# Substitutions in an antibody Fv modelled against Immunity protein 8

The target was Immunity protein 8 from Bacillaceae.

Target (residues unprefixed): MIIPKLYDLFILEEEWGKYEKDFKVTVEAFIGSNGKEEHEEVFTFYVVSPTYLDVVTAKSSVEVGRGLIIMKDFNIGVVETQITRLLPHCSGDTWEKVSMLLNRYGYGEYEKHPFL

Starting Fv (heavy chain H: and light chain L:, each numbered sequentially): VH: EVQLVESGPALVKPTQTLTLTCSFSGFSLSASYVILSWIRQPPGKALEWLALINVFGSSKYITYSSSLKTRLTISKDTSKSQVVLTMTNMDPVDTATYYCARMDRDESVLNKYLDLWGRGTLVTVSS VL: QPVLTQPPSASGTPGQRVTISCSGSSSNIGNYYVSWYQQVPGTAPKLLIYGNDERPSGVPDRFSGSKSATSASLAISGLQSEDEADYYCAALVYRGGPHYVFGGGTKLTVL

Computed backbone of the complex, before any changes:
């Protein structure tokens, strides 16, 4: 049983609107196997505000939400906590299974090359 | 038992490229995520962080000081237990002691610190 | 990027308590974990405090750290002559990829 562990988290990009409550912050999470070091993968999450979603859907009418962490006020420590709470639910016998489960919530770097 | 040892030339001429090597040993294979950094200190002046690299993970986690990034390249060779820093176009103001240091972390990945330092190597750029 | 600002010097007499401040150029140092390093002249720096207030093994408890929303502080109680050194605060910046920032350093003189 592989239980994924968060090893690093940083902000790649930030988009802020006219007001501080309109944001989309792209974060990258470095996630790997717990214990022995055999697997690692970067997962991208998009941290967005309800205001950001309101603005975007006013233009597009609808959005498909994958990789979203929705919060009123941006706080990187809260983002870390939420990702860490997801990880035990993404356990599996192989890294491929773990990665597949994590891709429900974020965008893994190996998703486009699962068989290479 | 963990050790970091810096090596490189003691004297460099202006415009030359400096190559520094950090040799590391004694890292546990149970340590699943290791970051090494280079830091420099001109004589009598403050510490200045230069670069970091994830030693046992993806090399796309390389970061450089914004003011120096056009002159810096960091790489790793895990088969030799080495990290290499190159700095192009050396100038007398780059005269400094160069340190290699290990960056560790706490329960929060946002809490990172340099828990082990090499002894440093002095590089003098002739005027 | 935040710039970490320290007073260039501090002094005290043996037995006194001395505090060294560290403030960020941005308004909210409270979003960062601060570390402190001690450097005795002619030697490599050594980790003194991490995580704002945690001491690694081997660091005496007369060294303590604290942090508010606007500043971090290193306190040295019961000052001793061997505490004469340079002290640096530092933090990991997680914006634009991970990078590390040092303060300008504080030279502590024990009178």
């Amino acid at each position: 049983m592989i239980i994924p562990k968060l090893y690093d988290l940083f902000i790649l990009e930030e988009e802020w609107g006219k007001y501080e409550k309109d944001f989309k912050v792209t974060v990258e999470a470095f996630i790997g196997s717990n214990g022995k070091e055999e697997h690692e993968e970067v997962f991208t999450f998009y941290v967005v505000s309800p205001t950001y979603l309101d603005v975007v859907t006013a233009k597009s009418s609808v959005e498909v939400g994958r990789g979203l962490i929705i919060m009123k006020d941006f706080n990187i420590g809260v983002v870390e906590t939420q990702i860490t709470r997801l990880l035990p639910h993404c356990s599996g016998d192989t890294w491929e299974k773990v990665s597949m489960l994590l891709n429900r919530y974020g965008y893994g770097e190996y998703e486009k090359h699962p068989f290479l | 038992e963990v050790q970091l040892v810096e090596s490189g030339p003691a004297l460099v001429k202006p415009t030359q490229t400096l190559t520094l090597t950090c040799s590391f040993s004694g890292f546990s294979l149970s340590a699943s995520y290791v970051i090494l950094s280079w830091i420099r200190q001109p004589p009598g002046k403050a510490l200045e962080w230069l670069a970091l690299i994830n030693v046992f993970g993806s090399s796309k986690y390389i970061t450089y000081s914004s003011s120096l990034k056009t002159r810096l390249t960091i790489s790793k060779d895990t088969s030799k237990s080495q990290v290499v820093l190159t700095m192009t176009n050396m100038d007398p103001v780059d005269t400094a002691t160069y340190y290699c240091a290990r960056m560790d972390r706490d329960e929060s990945v946002l809490n990172k610190y340099l828990d082990l330092w090499g002894r440093g190597t002095l590089v003098t750029v002739s005027s | 990027q935040p710039v970490l600002t320290q007073p260039p010097s501090a002094s005290g007499t043996p037995g006194q308590r001395v505090t060294i401040s560290c403030s960020g150029s941005s308004s909210n140092i409270g979003n960062y974990y601060v570390s402190w390093y001690q450097q005795v002249p002619g030697t490599a720096p050594k980790l003194l405090i991490y995580g704002n207030d945690e001491r690694p093994s081997g660091v005496p408890d007369r060294f303590s750290g604290s942090k508010s929303a606007t500043s971090a502080s290193l306190a040295i109680s019961g000052l001793q002559s061997e505490d004469e050194a340079d002290y640096y605060c530092a933090a990991l910046v997680y914006r634009g990829g991970p990078h590390y920032v040092f303060g300008g350093g504080t030279k502590l003189t024990v009178l």

All structures and binding effects came from computation, not from experiment.

## 1. H:p.Leu110Tyr

In CDR-H3, H:Leu110 rested against the helical Ile76. The mutant was predicted to bind worse, and the starting Fv remained the working design. Tyrosine kept Ile76 and hydrogen-bonded to the Leu9 backbone, but backbone bonds to Glu40 and Ile11 disappeared elsewhere, suggesting that its bulk disturbed the fit.

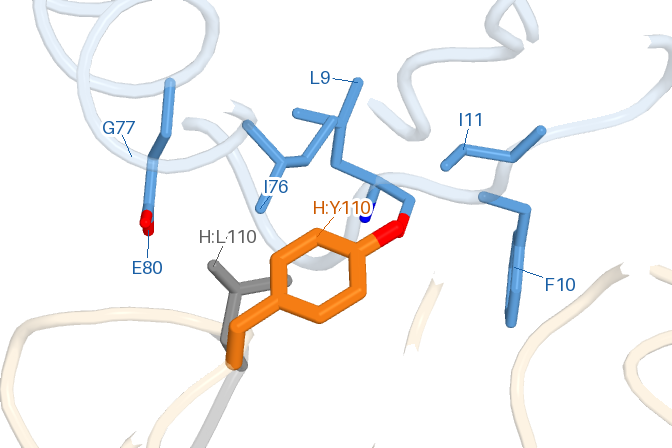
H:p.Leu110Tyr near Leu9, Ile76 and Glu80, with the old side chain gray, the new one orange and the target blue. Here and below, any dashes link polar atoms that lie close in one sampled model; the text counts only contacts that most of the models share.

## 2. H:p.Ser32Ala + H:p.Gly57Ala + H:p.Leu110Ile

H:Ser32 (CDR-H1) grazed Tyr7, H:Gly57 (CDR-H2) grazed Glu40, and H:Leu110 met Ile76. Predicted binding was essentially unchanged, and the substitutions were not kept. The pose shifted and the alanines offered little contact, while isoleucine, similar to leucine in size and hydrophobicity, still reached Ile76.

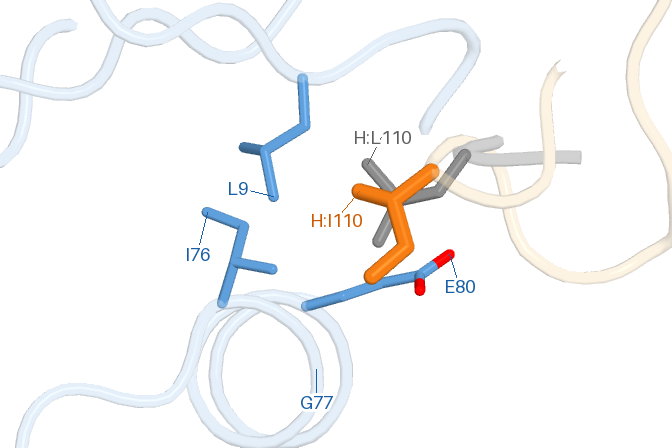
H:p.Leu110Ile beside Leu9, Ile76 and Glu80.

## 3. H:p.Tyr33Asp + H:p.Leu110Tyr + L:p.Tyr94Trp

H:Tyr33 lay against Tyr7 and hydrogen-bonded to Asp8, H:Leu110 touched Ile76, and L:Tyr94 (CDR-L3) contacted Phe10, Ile11 and Ile76. By the model, this combination was far less likely to bind, and it was discarded. It could not be placed reliably. Aspartate may have repelled Asp8, but two enlarged side chains came with it, one already unfavorable alone.

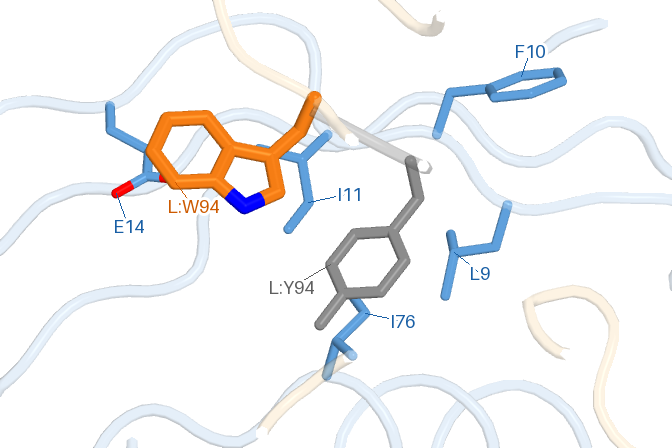
L:p.Tyr94Trp with Phe10, Ile11 and Ile76.

## 4. H:p.Leu110Thr

Threonine replaced the leucine facing Ile76. The mutant was predicted to bind worse and was dropped. Contact with Ile76 survived, but neighboring H:Val109 lost Leu6 and Tyr7. A shorter, more polar side chain probably supported the loop less well.

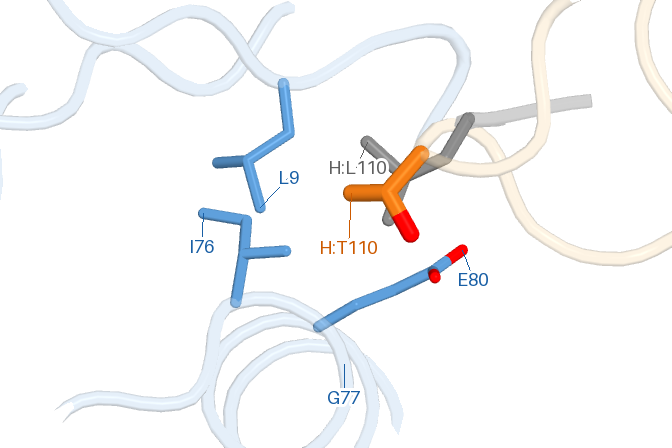
H:p.Leu110Thr near Leu9, Ile76 and Glu80.

## 5. H:p.Asn54Leu

H:Asn54, in CDR-H2, only brushed Glu40. This mutant was predicted to bind far better and became the working design. Leucine settled against Asp8, Phe10 and Phe30, and the pose shifted, bringing H:Phe56 onto Tyr7 and H:Ser32 to Gly35 and Glu40. The exposed aromatic rings of the target's strands probably suited a hydrocarbon side chain better than an amide.

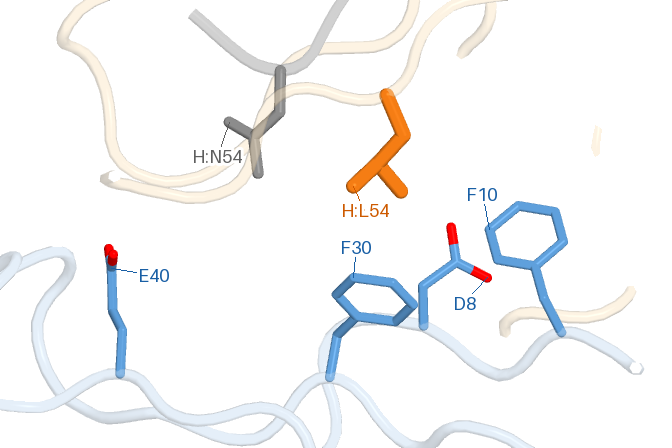
H:p.Asn54Leu among Asp8, Phe10, Phe30 and Glu40.

## 6. H:p.Phe56Asp

Nearby H:Phe56 lay across Tyr7, Phe30, Ile31 and Glu40. The model rated the mutant less likely to bind, so phenylalanine stayed. Aspartate held no lasting contact, presumably because it could not cover the hydrophobic surface and shared the charge of Glu40.

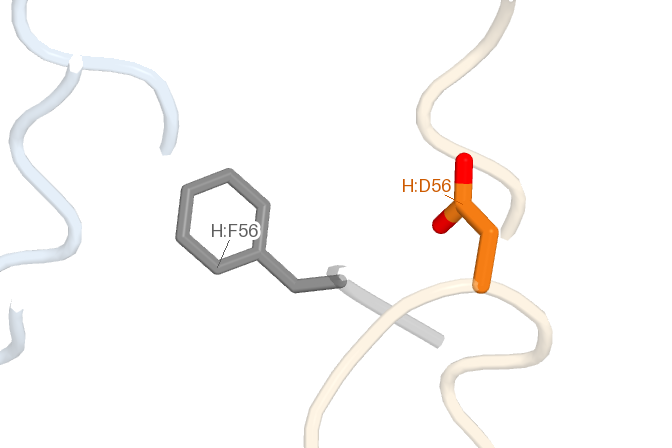
H:p.Phe56Asp with the old binder laid onto the new pose, and no target residue close enough to draw.

## 7. L:p.Arg95Tyr

In CDR-L3, L:Arg95 formed salt bridges with Glu14 and Glu20 and leaned on Trp16. The mutant was predicted to bind about as well, and arginine was retained. Tyrosine lay against Phe74 instead. Either aromatic contact compensated, or the salt bridges had contributed little.

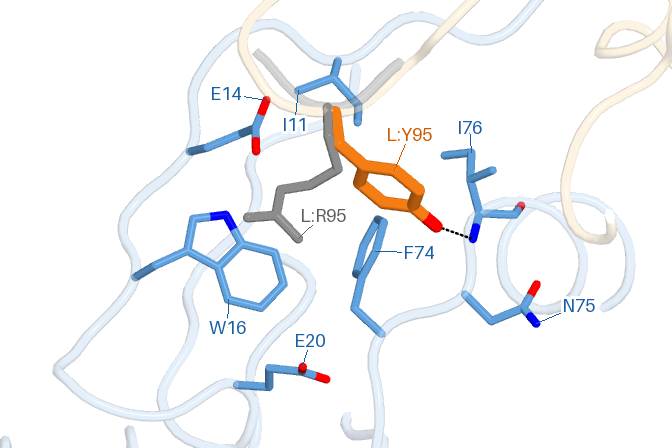
L:p.Arg95Tyr with Glu14, Trp16, Glu20 and Phe74.

## 8. H:p.Arg105Ile + H:p.Leu110His + H:p.Lys112Tyr

Within CDR-H3, H:Arg105 hydrogen-bonded to the backbone of Leu6 and Tyr7, close to the similarly charged Lys5. H:Leu110 touched Ile76, and H:Lys112 paired with Asp8. Predicted to bind far worse, the mutant was rejected. No dependable pose emerged. Removing the charge partner of Asp8 and putting a polar ring beside Ile76 were plausible but inseparable causes.

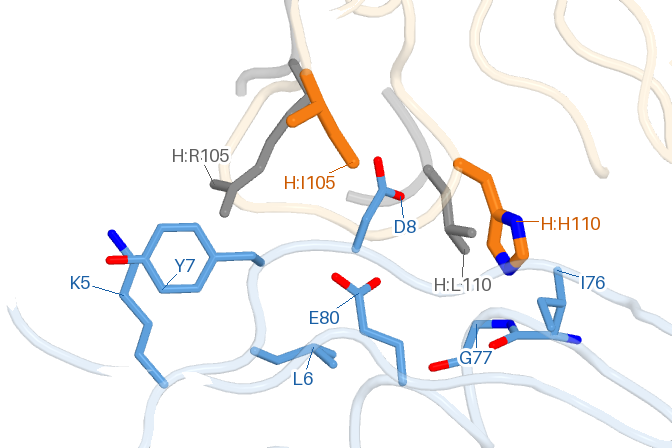
H:p.Leu110His and H:p.Arg105Ile laid onto the earlier design's pose, near Lys5, Tyr7 and Ile76.

## 9. H:p.Arg105Ser

Here H:Arg105, with its backbone bonds and its contact with Tyr7, was replaced alone. By the model, the mutant was about equally likely to bind, and it was not adopted. Serine made no stable contact, so relief from Lys5 repulsion may have offset the lost bonds. Losing this arginine therefore seemed insufficient to explain mutant 8.

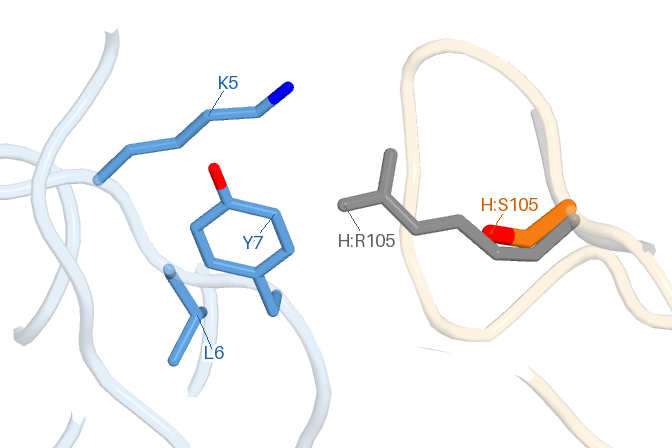
H:p.Arg105Ser beside Lys5, Leu6 and Tyr7.

## 10. H:p.Ser32Gly

H:Ser32 now touched Gly35 and hydrogen-bonded to Glu40. The mutant was more likely to bind, by the model, and became the working design. Glycine made no persistent contact, although H:Lys112 gained Phe10 and L:Pro98 gained Ile11. Local contacts did not explain the improvement; added backbone freedom may have let the loops settle.

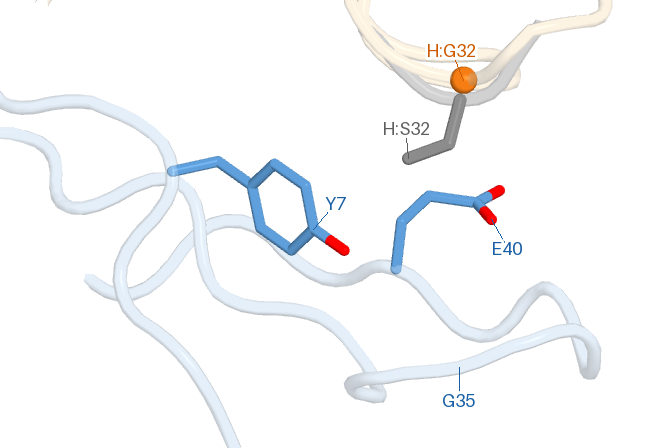
H:p.Ser32Gly near Tyr7, Gly35 and Glu40.

## 11. H:p.Ser59Leu

In CDR-H2, H:Ser59 hydrogen-bonded to Glu109. With leucine there, the Fv was predicted to bind worse, so serine was kept. Leucine lay against Glu41, and H:Tyr61 lost its bond to the Ile11 backbone. This acidic edge apparently favored a small hydrogen-bond donor over hydrophobic bulk.

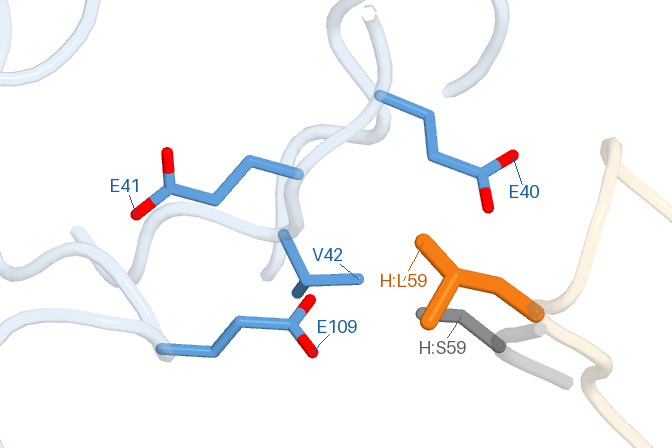
H:p.Ser59Leu with Glu40, Glu41 and Glu109.

## 12. H:p.Ile35Asn + H:p.Ser58Gly + L:p.Tyr94Arg

H:Ile35 (CDR-H1) was at the margin of Asp8, H:Ser58 skimmed Glu40 and Tyr110, and L:Tyr94 rested on Ile76. The model made this mutant far less likely to bind, leaving the working design unchanged. The new residues made only glancing contacts, and neighbors in CDR-L3 lost Phe74 and Ile11. A charge beside Ile76 was a plausible cause, though never tested alone.

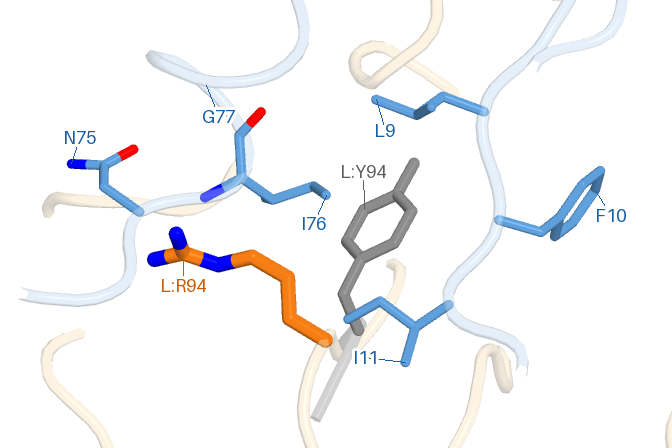
L:p.Tyr94Arg near Phe10, Ile11 and Ile76.

## 13. H:p.Ile35Lys + L:p.Leu92Phe + L:p.Pro98Asn

H:Ile35 scarcely reached Asp8. In CDR-L3, L:Leu92 grazed Phe10, while L:Pro98 contacted Phe10 and Ile11. The mutant was predicted to bind better, and all three substitutions entered the working design. Lysine formed a salt bridge with Asp8, phenylalanine pressed against Phe10, and asparagine kept proline's contacts while hydrogen-bonding to the Ile11 backbone. Each looked complementary, but none could be credited individually.

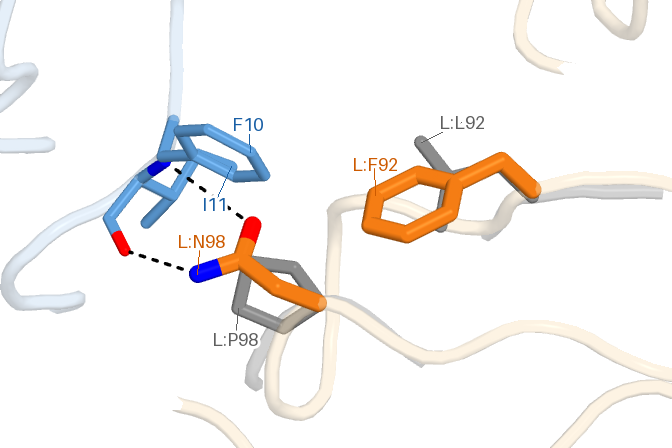
L:p.Pro98Asn and L:p.Leu92Phe beside Phe10 and Ile11.

## 14. L:p.Tyr94Phe

L:Tyr94 lay against Ile11 and Ile76. The mutant was predicted to bind neither better nor worse, and tyrosine remained. Phenylalanine preserved these contacts and also reached Phe10, suggesting that the hydroxyl was dispensable.

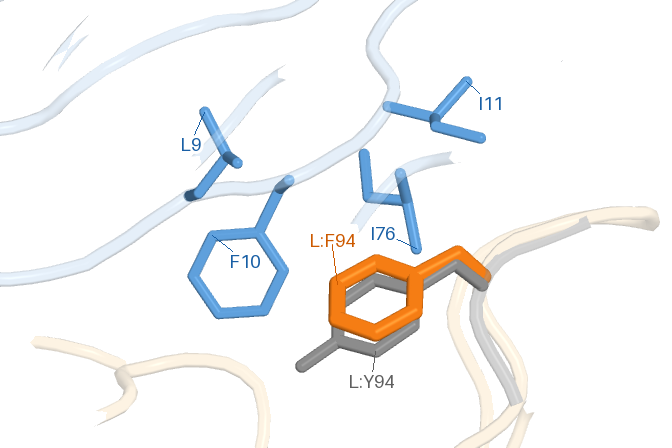
L:p.Tyr94Phe with Phe10, Ile11 and Ile76.

## The final design and the target's preferences

Mutant 13 was the best design, with a confidently modelled interface, and was predicted to bind far better than the starting Fv. It carried H:p.Ser32Gly + H:p.Ile35Lys + H:p.Asn54Leu + L:p.Leu92Phe + L:p.Pro98Asn.

Final sequence: VH: EVQLVESGPALVKPTQTLTLTCSFSGFSLSAGYVKLSWIRQPPGKALEWLALILVFGSSKYITYSSSLKTRLTISKDTSKSQVVLTMTNMDPVDTATYYCARMDRDESVLNKYLDLWGRGTLVTVSS VL: QPVLTQPPSASGTPGQRVTISCSGSSSNIGNYYVSWYQQVPGTAPKLLIYGNDERPSGVPDRFSGSKSATSASLAISGLQSEDEADYYCAAFVYRGGNHYVFGGGTKLTVL

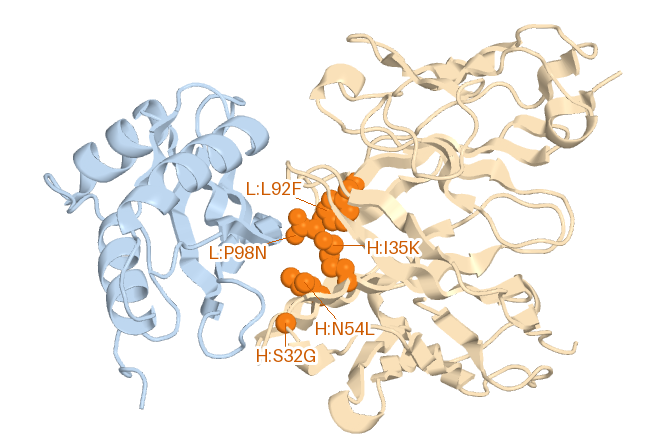
The whole final complex, with the target pale blue, the binder pale orange and side chains differing from the start as orange spheres.

The predictions favored hydrophobic cover for Tyr7, Phe10 and Phe30, most clearly from H:Leu54 and H:Phe56, with H:Tyr61 and L:Phe92 alongside. Ile76 was suited by a medium aliphatic residue at H:110 and tyrosine or phenylalanine at L:94. Asp8 was met by H:Tyr33, H:Lys35 and H:Lys112, although none was tested alone. Glycine was preferred to serine at H:32, while the arginines at H:105 and L:95 were replaceable.

The predictions argued against aspartate at H:56, tyrosine or threonine at H:110, and leucine in place of the H:Ser59 hydroxyl facing Glu109. Combinations that removed a partner of Asp8 or put a charge beside Ile76 were also best avoided.